Engineer: The target is an oxidoreductase from a Gammaproteobacteria bacterium, possibly one domain of it: MSRIILDGAITESTWTTVEAGADHSAANVLVTIDDYAADPGLQGRKDAGVWVAADDDIDRLQAHVGSLELIALHFPAFTDGRALSHATTLRMRMGYTGELRAIGDVRRDQIEHMLRCGINAFELPEGADVDAALDGLKEFSHSYQTSTNTPEPLFRKRS

The starting minibinder is: SEEDKEIIKKLDELLDELEELMEELDEEITEELLEEAKEVFEEYVKYLEKLPEDSENEREYMRLYQHGQFLYYMYKNMYNEWKRKNQ

Modelled complex:
């Protein structure tokens, strides 16, 4: 059981990731895309979801986004941007409306950017101060709502 | 096009360089590393502006833009921390 940030609040989570080919009969399990796609039994469960490696092909989830309620996106390193691309593809191109959870090397000072990409849940690494991370996020949300506090991007966003 | 592919390849190389610099800055923030990262970001922006904003490049452009912005916000936080400590 772990404490995560979900939709701006600290929540206890019992979801666990399992490796490819591992037993996935337990409740609240996150499986690989391969295992999910191969097992109709998993596709019928609301207590089964998918975790996505950074180098996974996100297009393989297109057929399943309507039935999934939790997709976890793995950040293998805090500098890796591939999971951000997965998030925006899921939200903007595939219309996924369920929970998008950042897992792996998730740093508190990057959560605000992850939110902008459509990620709404954050599982910080073991030992992280989740309360401090949430407090920092609330301060950003308040400041961000004013135009004078919006950080200027280095380059223009394509409209 | 072949030109677009070369621009994308260059942008990926600059992103790799930025990732390495962010990792070094994460260990220790120094003025030298901050200036080096700034120069690489400036080059990255220059090349990103060269990539045509058309339907052929849209997915690559969004990937590159989002990754660059992610690293840039990290850089900005580190720069502000350094500036606050060295005033």
């Amino acid at each position: 059981m772990s404490r995560i940030i979900l939709d701006g609040a600290i929540t206890e989570s019992t979801w666990t990731t399992v490796e490819a080919g591992a037993d996935h009969s337990a409740a609240n399990v996150l499986v690989t895309i391969d295992d999910y796609a191969a097992d109709p039994g998993l596709q019928g469960r609301k207590d089964a979801g998918v975790w996505v490696a950074a180098d996974d092909d996100i297009d393989r989830l297109q057929a399943h986004v309507g039935s999934l309620e939790l997709i976890a996106l793995h950040f293998p390193a805090f500098t890796d941007g591939r999971a951000l691309s997965h998030a925006t593809t899921l939200r903007m191109r595939m219309g996924y409306t369920g929970e998008l959870r950042a897992i792996g090397d998730v740093r508190r000072d990057q959560i605000e950017h992850m939110l902008r990409c459509g990620i709404n849940a954050f599982e910080l690494p073991e030992g992280a101060d989740v309360d401090a991370a949430l407090d920092g996020l609330k301060e950003f949300s308040h400041s961000y709502q004013t135009s004078t506090n919006t950080p200027e991007p280095l380059f223009r966003k394509r409209s | 096009s072949e030109e677009d592919k070369e621009i994308i390849k260059k942008l990926d190389e600059l992103l790799d360089e930025l990732e390495e610099l962010m990792e070094e800055l994460d260990e220790e923030i120094t003025e030298e590393l901050l200036e080096e990262a700034k120069e690489v970001f400036e080059e990255y922006v220059k090349y990103l502006e060269k990539l045509p904003e058309d339907s052929e490049n849209e997915r690559e452009y969004m990937r590159l833009y989002q990754h660059g912005q992610f690293l840039y916000y990290m850089y900005k936080n580190m720069y502000n921390e350094w500036k606050r400590k060295n005033q």

All structures and binding effects here are computed predictions, untested by experiment.

The first trial is N77Q, where binder Asn77 only grazes target Asp109. Does the variant gain or lose predicted affinity?

Analyst: It loses predicted affinity. The longer Gln77 hydrogen-bonds to the backbone of target Asp109, but binder contacts with target Pro151 and Arg158 disappear, perhaps outweighing that bond. The starting design remains the current lead.

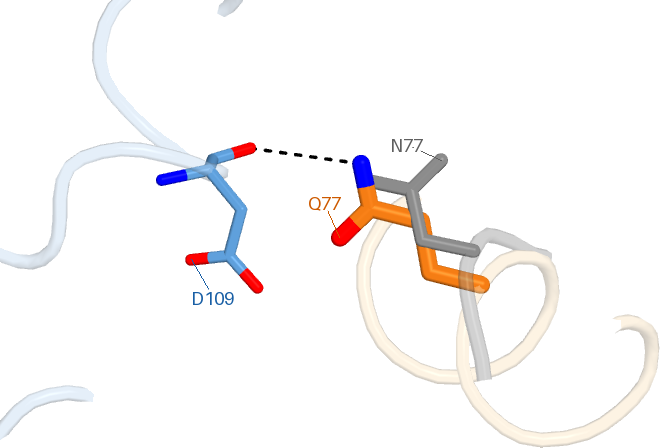
N77Q beside target Asp109, with the old side chain gray, the new one orange and target residues blue. Throughout, dashed lines are the polar contacts of just the one model drawn; a bond that most other predictions lack is treated as absent in the text.

Engineer: Binder Tyr72 rests against target Leu154. Does Y72E improve modeled binding?

Analyst: Yes, it is a predicted improvement and becomes the current lead. Glu72 touches target Pro153, Leu154 and Phe155 and hydrogen-bonds to the Leu154 backbone. A flexible acidic side chain may suit this loop better than a bulky ring.

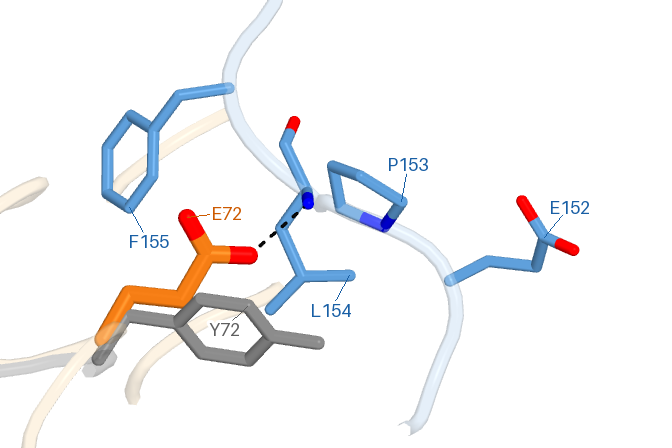
Y72E with target Glu152, Pro153, Leu154 and Phe155.

Engineer: Next come R59L and Y79N together. Binder Arg59 forms a salt bridge with target Asp59 and lies against the like-charged target Arg93, while binder Tyr79 touches target Pro151. Does predicted binding rise?

Analyst: No, it falls sharply. Leu59 still touches target Arg93 but cannot form the salt bridge, and Asn79 has no lasting target contact. Either loss could contribute.

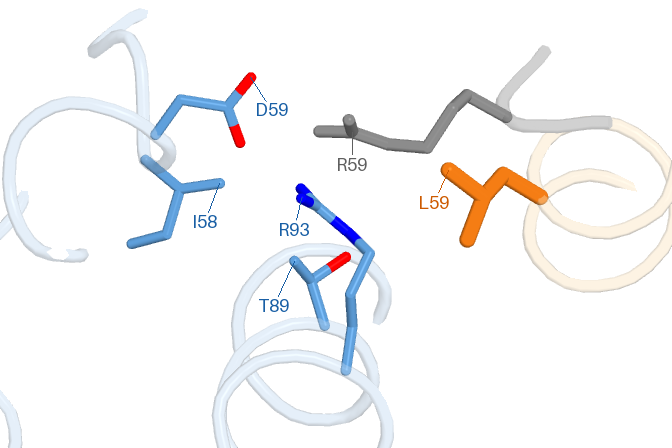
R59L with target Ile58, Asp59, Thr89 and Arg93.

Engineer: Binder Met62 just brushes target Ser85. How does computed binding shift, if at all, with M62N?

Analyst: It shifts upward in the prediction, making this the current lead. Asn62 hydrogen-bonds to target Thr88, while binder Gln66 gives up its own bond there and settles against target Leu84 and Ser85. A small amide probably suits this hydroxyl-rich helix better than methionine.

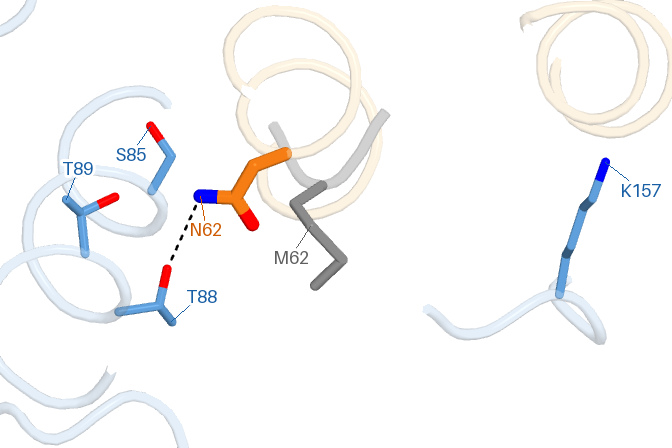
M62N with target Ser85, Thr88, Thr89 and Lys157.

Engineer: Binder Asp26 touches target Phe78 and forms a salt bridge with target Arg107, and binder Leu71 sits against target Thr79. Do D26V and L71I together favor or disfavor modeled binding?

Analyst: They strongly disfavor it in the model. Those contacts vanish, with Val26 only skimming target His113, Arg116 and Cys117, and Ile71 skimming target Met92. Such different neighbors suggest the binder has moved, though neither mutation can be singled out.

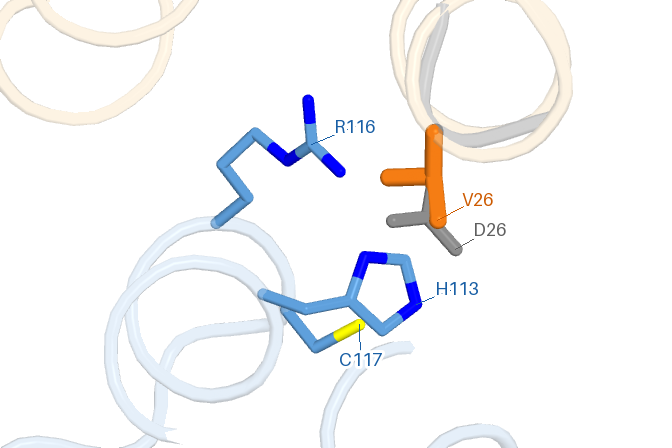
D26V with target His113, Arg116 and Cys117, the old binder laid onto the new pose.

Engineer: Binder Lys76 lightly touches target Pro151 and Pro153. Does K76L compromise predicted binding relative to the current lead?

Analyst: Yes, it is predicted to. Leu76 rests on target Pro151, so the contacts alone don't explain the decline.

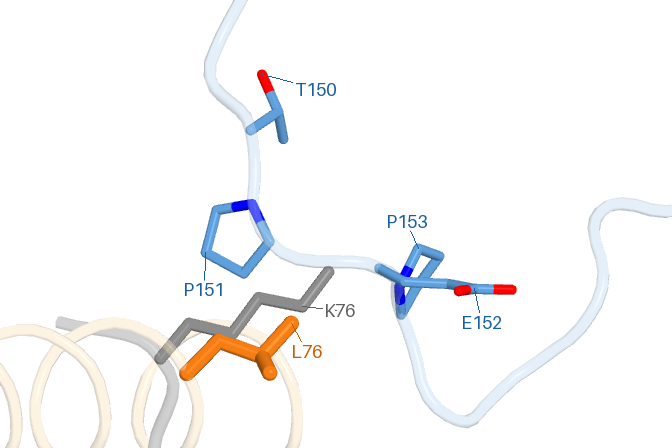
K76L with target Thr150, Pro151, Glu152 and Pro153.

Engineer: K76V replaces that same lightly engaged lysine. Is predicted affinity gained or lost?

Analyst: Predicted affinity is lost. Valine touches target Thr150 and Pro151, and binder Glu53 gains a salt bridge with target Arg158, yet these bring no net benefit. Short, branched hydrophobic side chains may fit this position poorly.

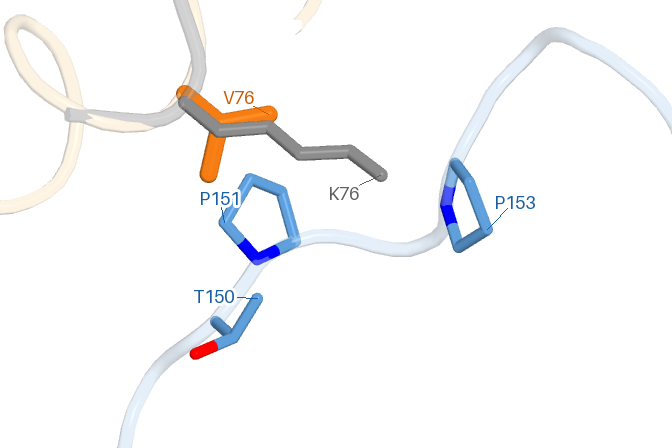
K76V with target Thr150, Pro151 and Pro153.

Engineer: Binder Leu51 sits in a loop without consistent target contact. Does L51T improve computed binding?

Analyst: No, it is a large predicted regression, with no reliable placement of the binder. Leucine may support the binder's own fold, which target contacts would not reveal.

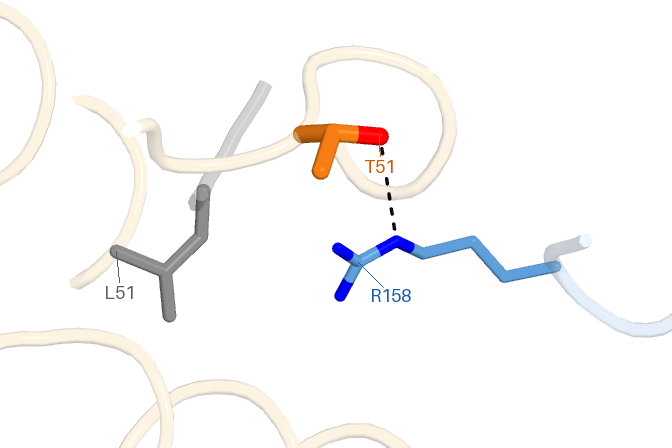
L51T with target Arg158.

Engineer: D26G replaces the binder aspartate that meets target Phe78 and Arg107. Does modeled binding rise?

Analyst: No, it falls steeply in the model. Gly26 holds no contact with the target. Valine also abandoned these partners, so the salt bridge probably matters, although glycine may additionally loosen the first helix.

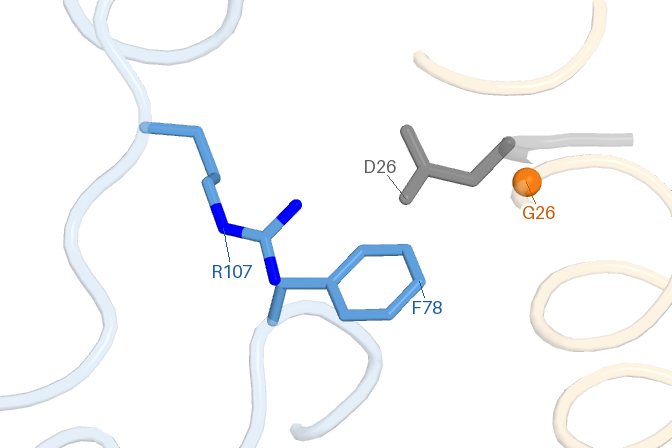
D26G with target Phe78 and Arg107.

Engineer: Binder Glu23 lies against target Phe78, and binder Gln66 against target Leu84, Ser85 and Thr88. How does predicted binding shift with E23Y plus Q66N?

Analyst: Predicted binding shifts far downward, and the binding arrangement becomes uncertain. Tyrosine might crowd its site, or asparagine might be too short, but this trial cannot separate them.

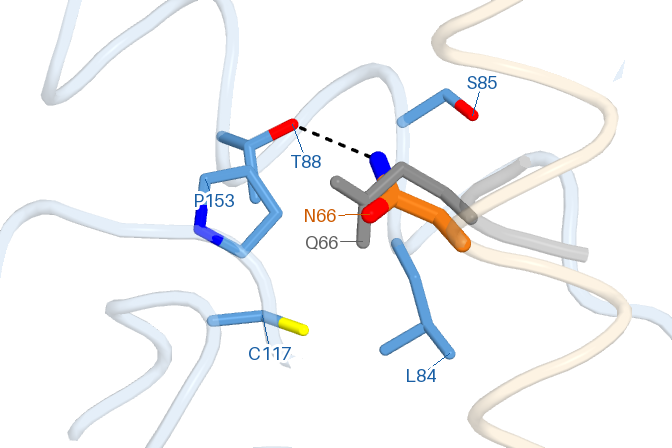
Q66N with target Leu84, Ser85, Thr88, Cys117 and Pro153.

Engineer: L71R changes the binder leucine that touches target Thr79. Does it favor or disfavor computed binding?

Analyst: It heavily disfavors computed binding, leaving no trustworthy docked structure. A long, charged side chain may be hard to accommodate in place of this hydrophobic one.

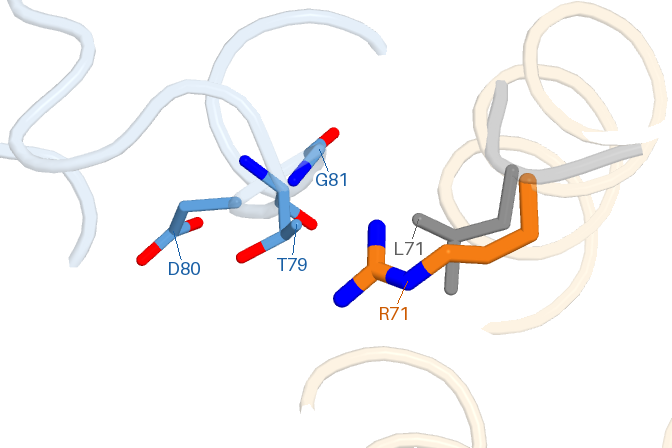
L71R with target Thr79, Asp80 and Gly81, the variant laid onto the earlier design's pose.

Engineer: Binder Asn80 makes only glancing contact with target Pro151. Does N80L compromise predicted binding?

Analyst: No, it roughly matches the current lead in the prediction, and is not kept. Leu80 has no persistent target contact, suggesting this position contributes little.

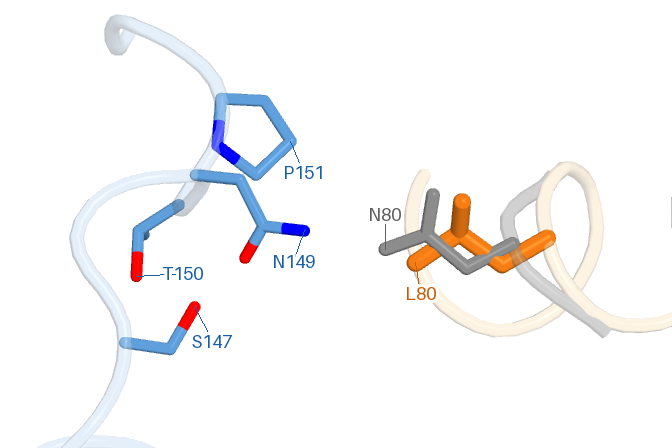
N80L with target Ser147, Asn149, Thr150 and Pro151.

Engineer: Now E72Y joins N80D. Binder Glu72 touches target Leu154 and Phe155 and hydrogen-bonds to their backbone, while binder Asn80 grazes target Pro151. Does the pair gain or lose modeled affinity?

Analyst: It loses modeled affinity. Tyr72 keeps only the contact with target Leu154, and Asp80 has no regular partner. The lost hydrogen bonds are a plausible cause, but the added charge could also matter.

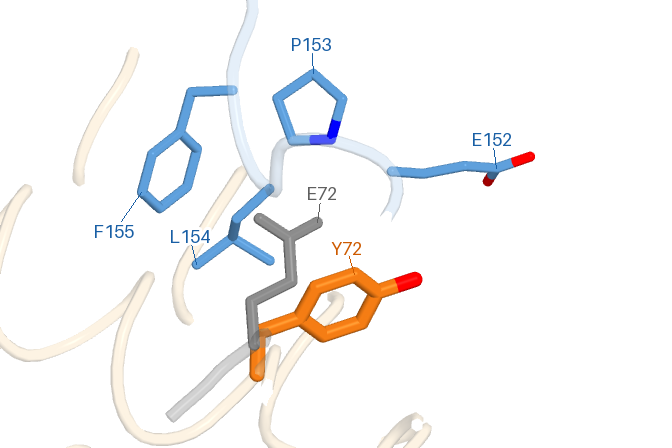
E72Y with target Glu152, Pro153, Leu154 and Phe155.

Engineer: In the current lead, binder Leu48 has no stable target contact. Binder His67 touches target Asp80 and Gly81 and hydrogen-bonds to the backbone of target Thr79 and Gly81. Do L48F and H67Q together improve predicted binding?

Analyst: Yes, they are a predicted improvement, and both enter the current lead. Phe48 reaches target Phe155, while Gln67 lies against target Gly81 and Arg82 without histidine's hydrogen bonds. Binder Asn62 gains a hydrogen bond to target Ser85, and binder Tyr73 to the backbone of target Asp109. Aromatic packing may help, but the credit belongs to the pair.

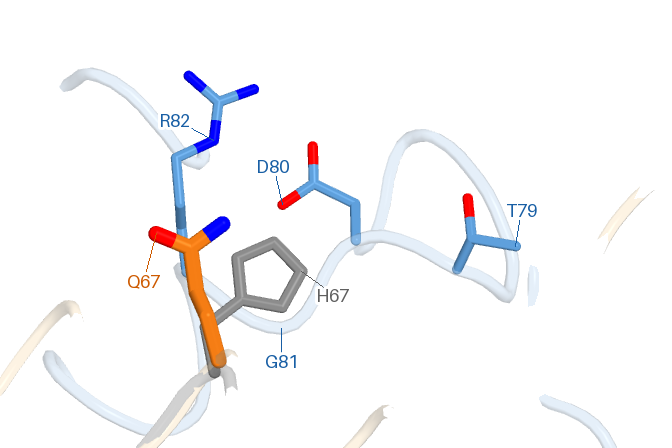
H67Q with target Thr79, Asp80, Gly81 and Arg82.

Engineer: Binder Arg59 now forms salt bridges with target Asp57 and Asp59. Does computed binding rise after R59F?

Analyst: No, computed binding stays about flat, so arginine is retained. Phe59 makes no sustained target contact, while binder Phe70 regains target Met114. The salt bridges appear dispensable here, which casts suspicion on Y79N in the earlier pair without proving it responsible.

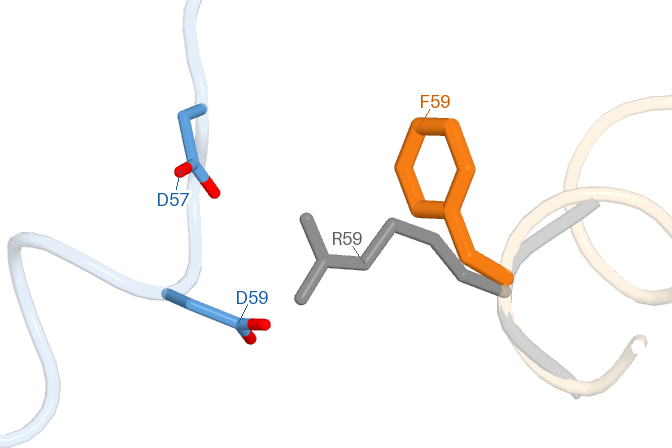
R59F with target Asp57 and Asp59.

Engineer: In this lead, binder Glu72 simply rests against target Leu154. How does predicted binding shift with E72Y alone?

Analyst: Predicted binding shifts downward. Tyr72 also touches target Leu154, but binder Gln69 trades its contact with target Phe155 for a backbone hydrogen bond to Leu154, and binder Tyr73 loses its bond to target Asp109. Glutamate is favored even without its own hydrogen bonds, perhaps because the ring disturbs its neighbors.

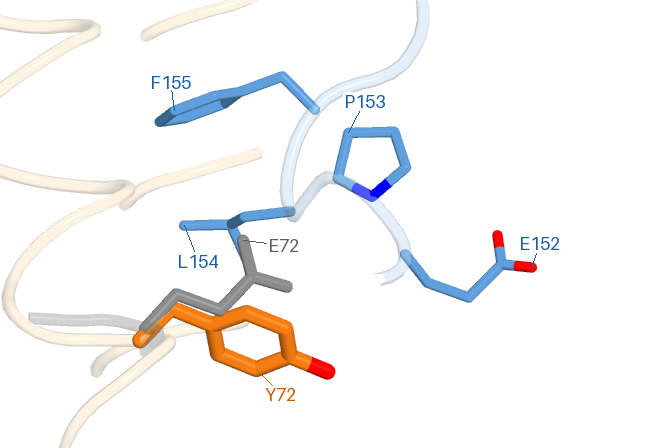
E72Y with target Glu152, Pro153, Leu154 and Phe155.

Engineer: Binder Glu49 has no settled target contact, and binder Lys76 just brushes target Leu154. Do E49D and K76M together favor or disfavor modeled binding?

Analyst: They do neither appreciably in the model, so the current lead stands. Asp49 stays unengaged, while Met76 touches target Pro151 and Pro153. Unbranched methionine may mimic lysine better than leucine or valine does, though the second mutation and different lead cloud that comparison.

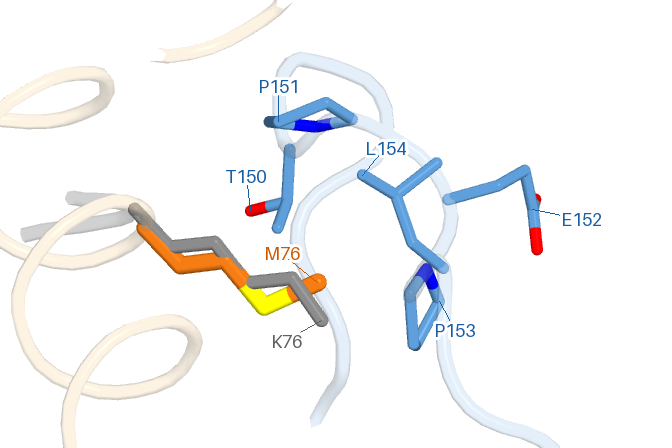
K76M with target Thr150, Pro151, Glu152, Pro153 and Leu154.

Engineer: Binder Phe70 nestles among target Thr79, Asp80, Gly81, Leu84, Gln110 and His113. Does F70I compromise predicted binding?

Analyst: Yes, predicted binding suffers severely, and no dependable complex emerges. The smaller, branched isoleucine probably cannot fill the space the flat ring occupies.

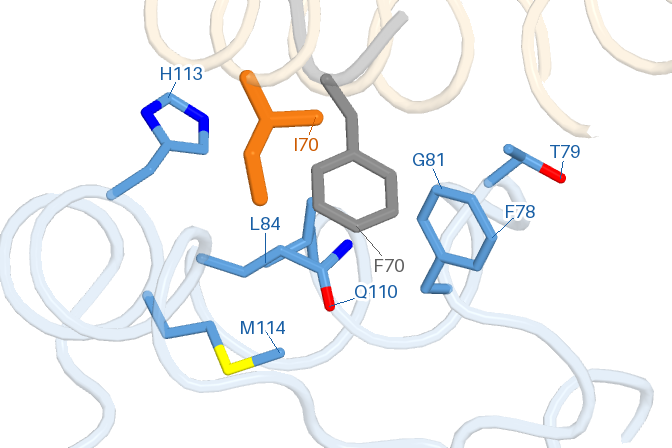
F70I with target Phe78, Thr79, Gly81, Leu84, Gln110, His113 and Met114.

Engineer: Which design is best overall?

Analyst: The one carrying L48F, M62N, H67Q and Y72E, with a confidently modeled interface and far better predicted binding than the start: SEEDKEIIKKLDELLDELEELMEELDEEITEELLEEAKEVFEEYVKYFEKLPEDSENEREYNRLYQQGQFLEYMYKNMYNEWKRKNQ

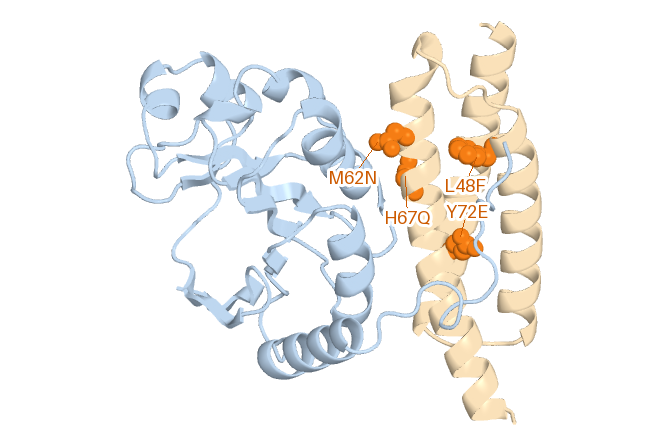
The final complex, with the target pale blue, the binder pale orange and side chains that differ from the start as orange spheres.

Engineer: What does this target want from a binder?

Analyst: The predictions favor an aromatic ring at binder position 70, between the target's Thr79 loop and His113, and an acid at 26 facing target Arg107. They favor a small amide at 62 for target Ser85, Thr88 and Thr89, and glutamate over tyrosine at 72 beside target Leu154. Binder Phe48, against target Phe155, and Gln67, against target Gly81 and Arg82, are supported as a pair. Binder Met74 and Tyr73 also meet target Phe78 and His113 respectively, but are never varied.

The predictions argue against threonine at binder position 51, arginine at 71, leucine or valine at 76 and glutamine at 77, and against combining E23Y with Q66N or R59L with Y79N. Positions 59 and 80 tolerate some change. An extra contact alone does not ensure better predicted binding, and a residue that misses the target may still matter.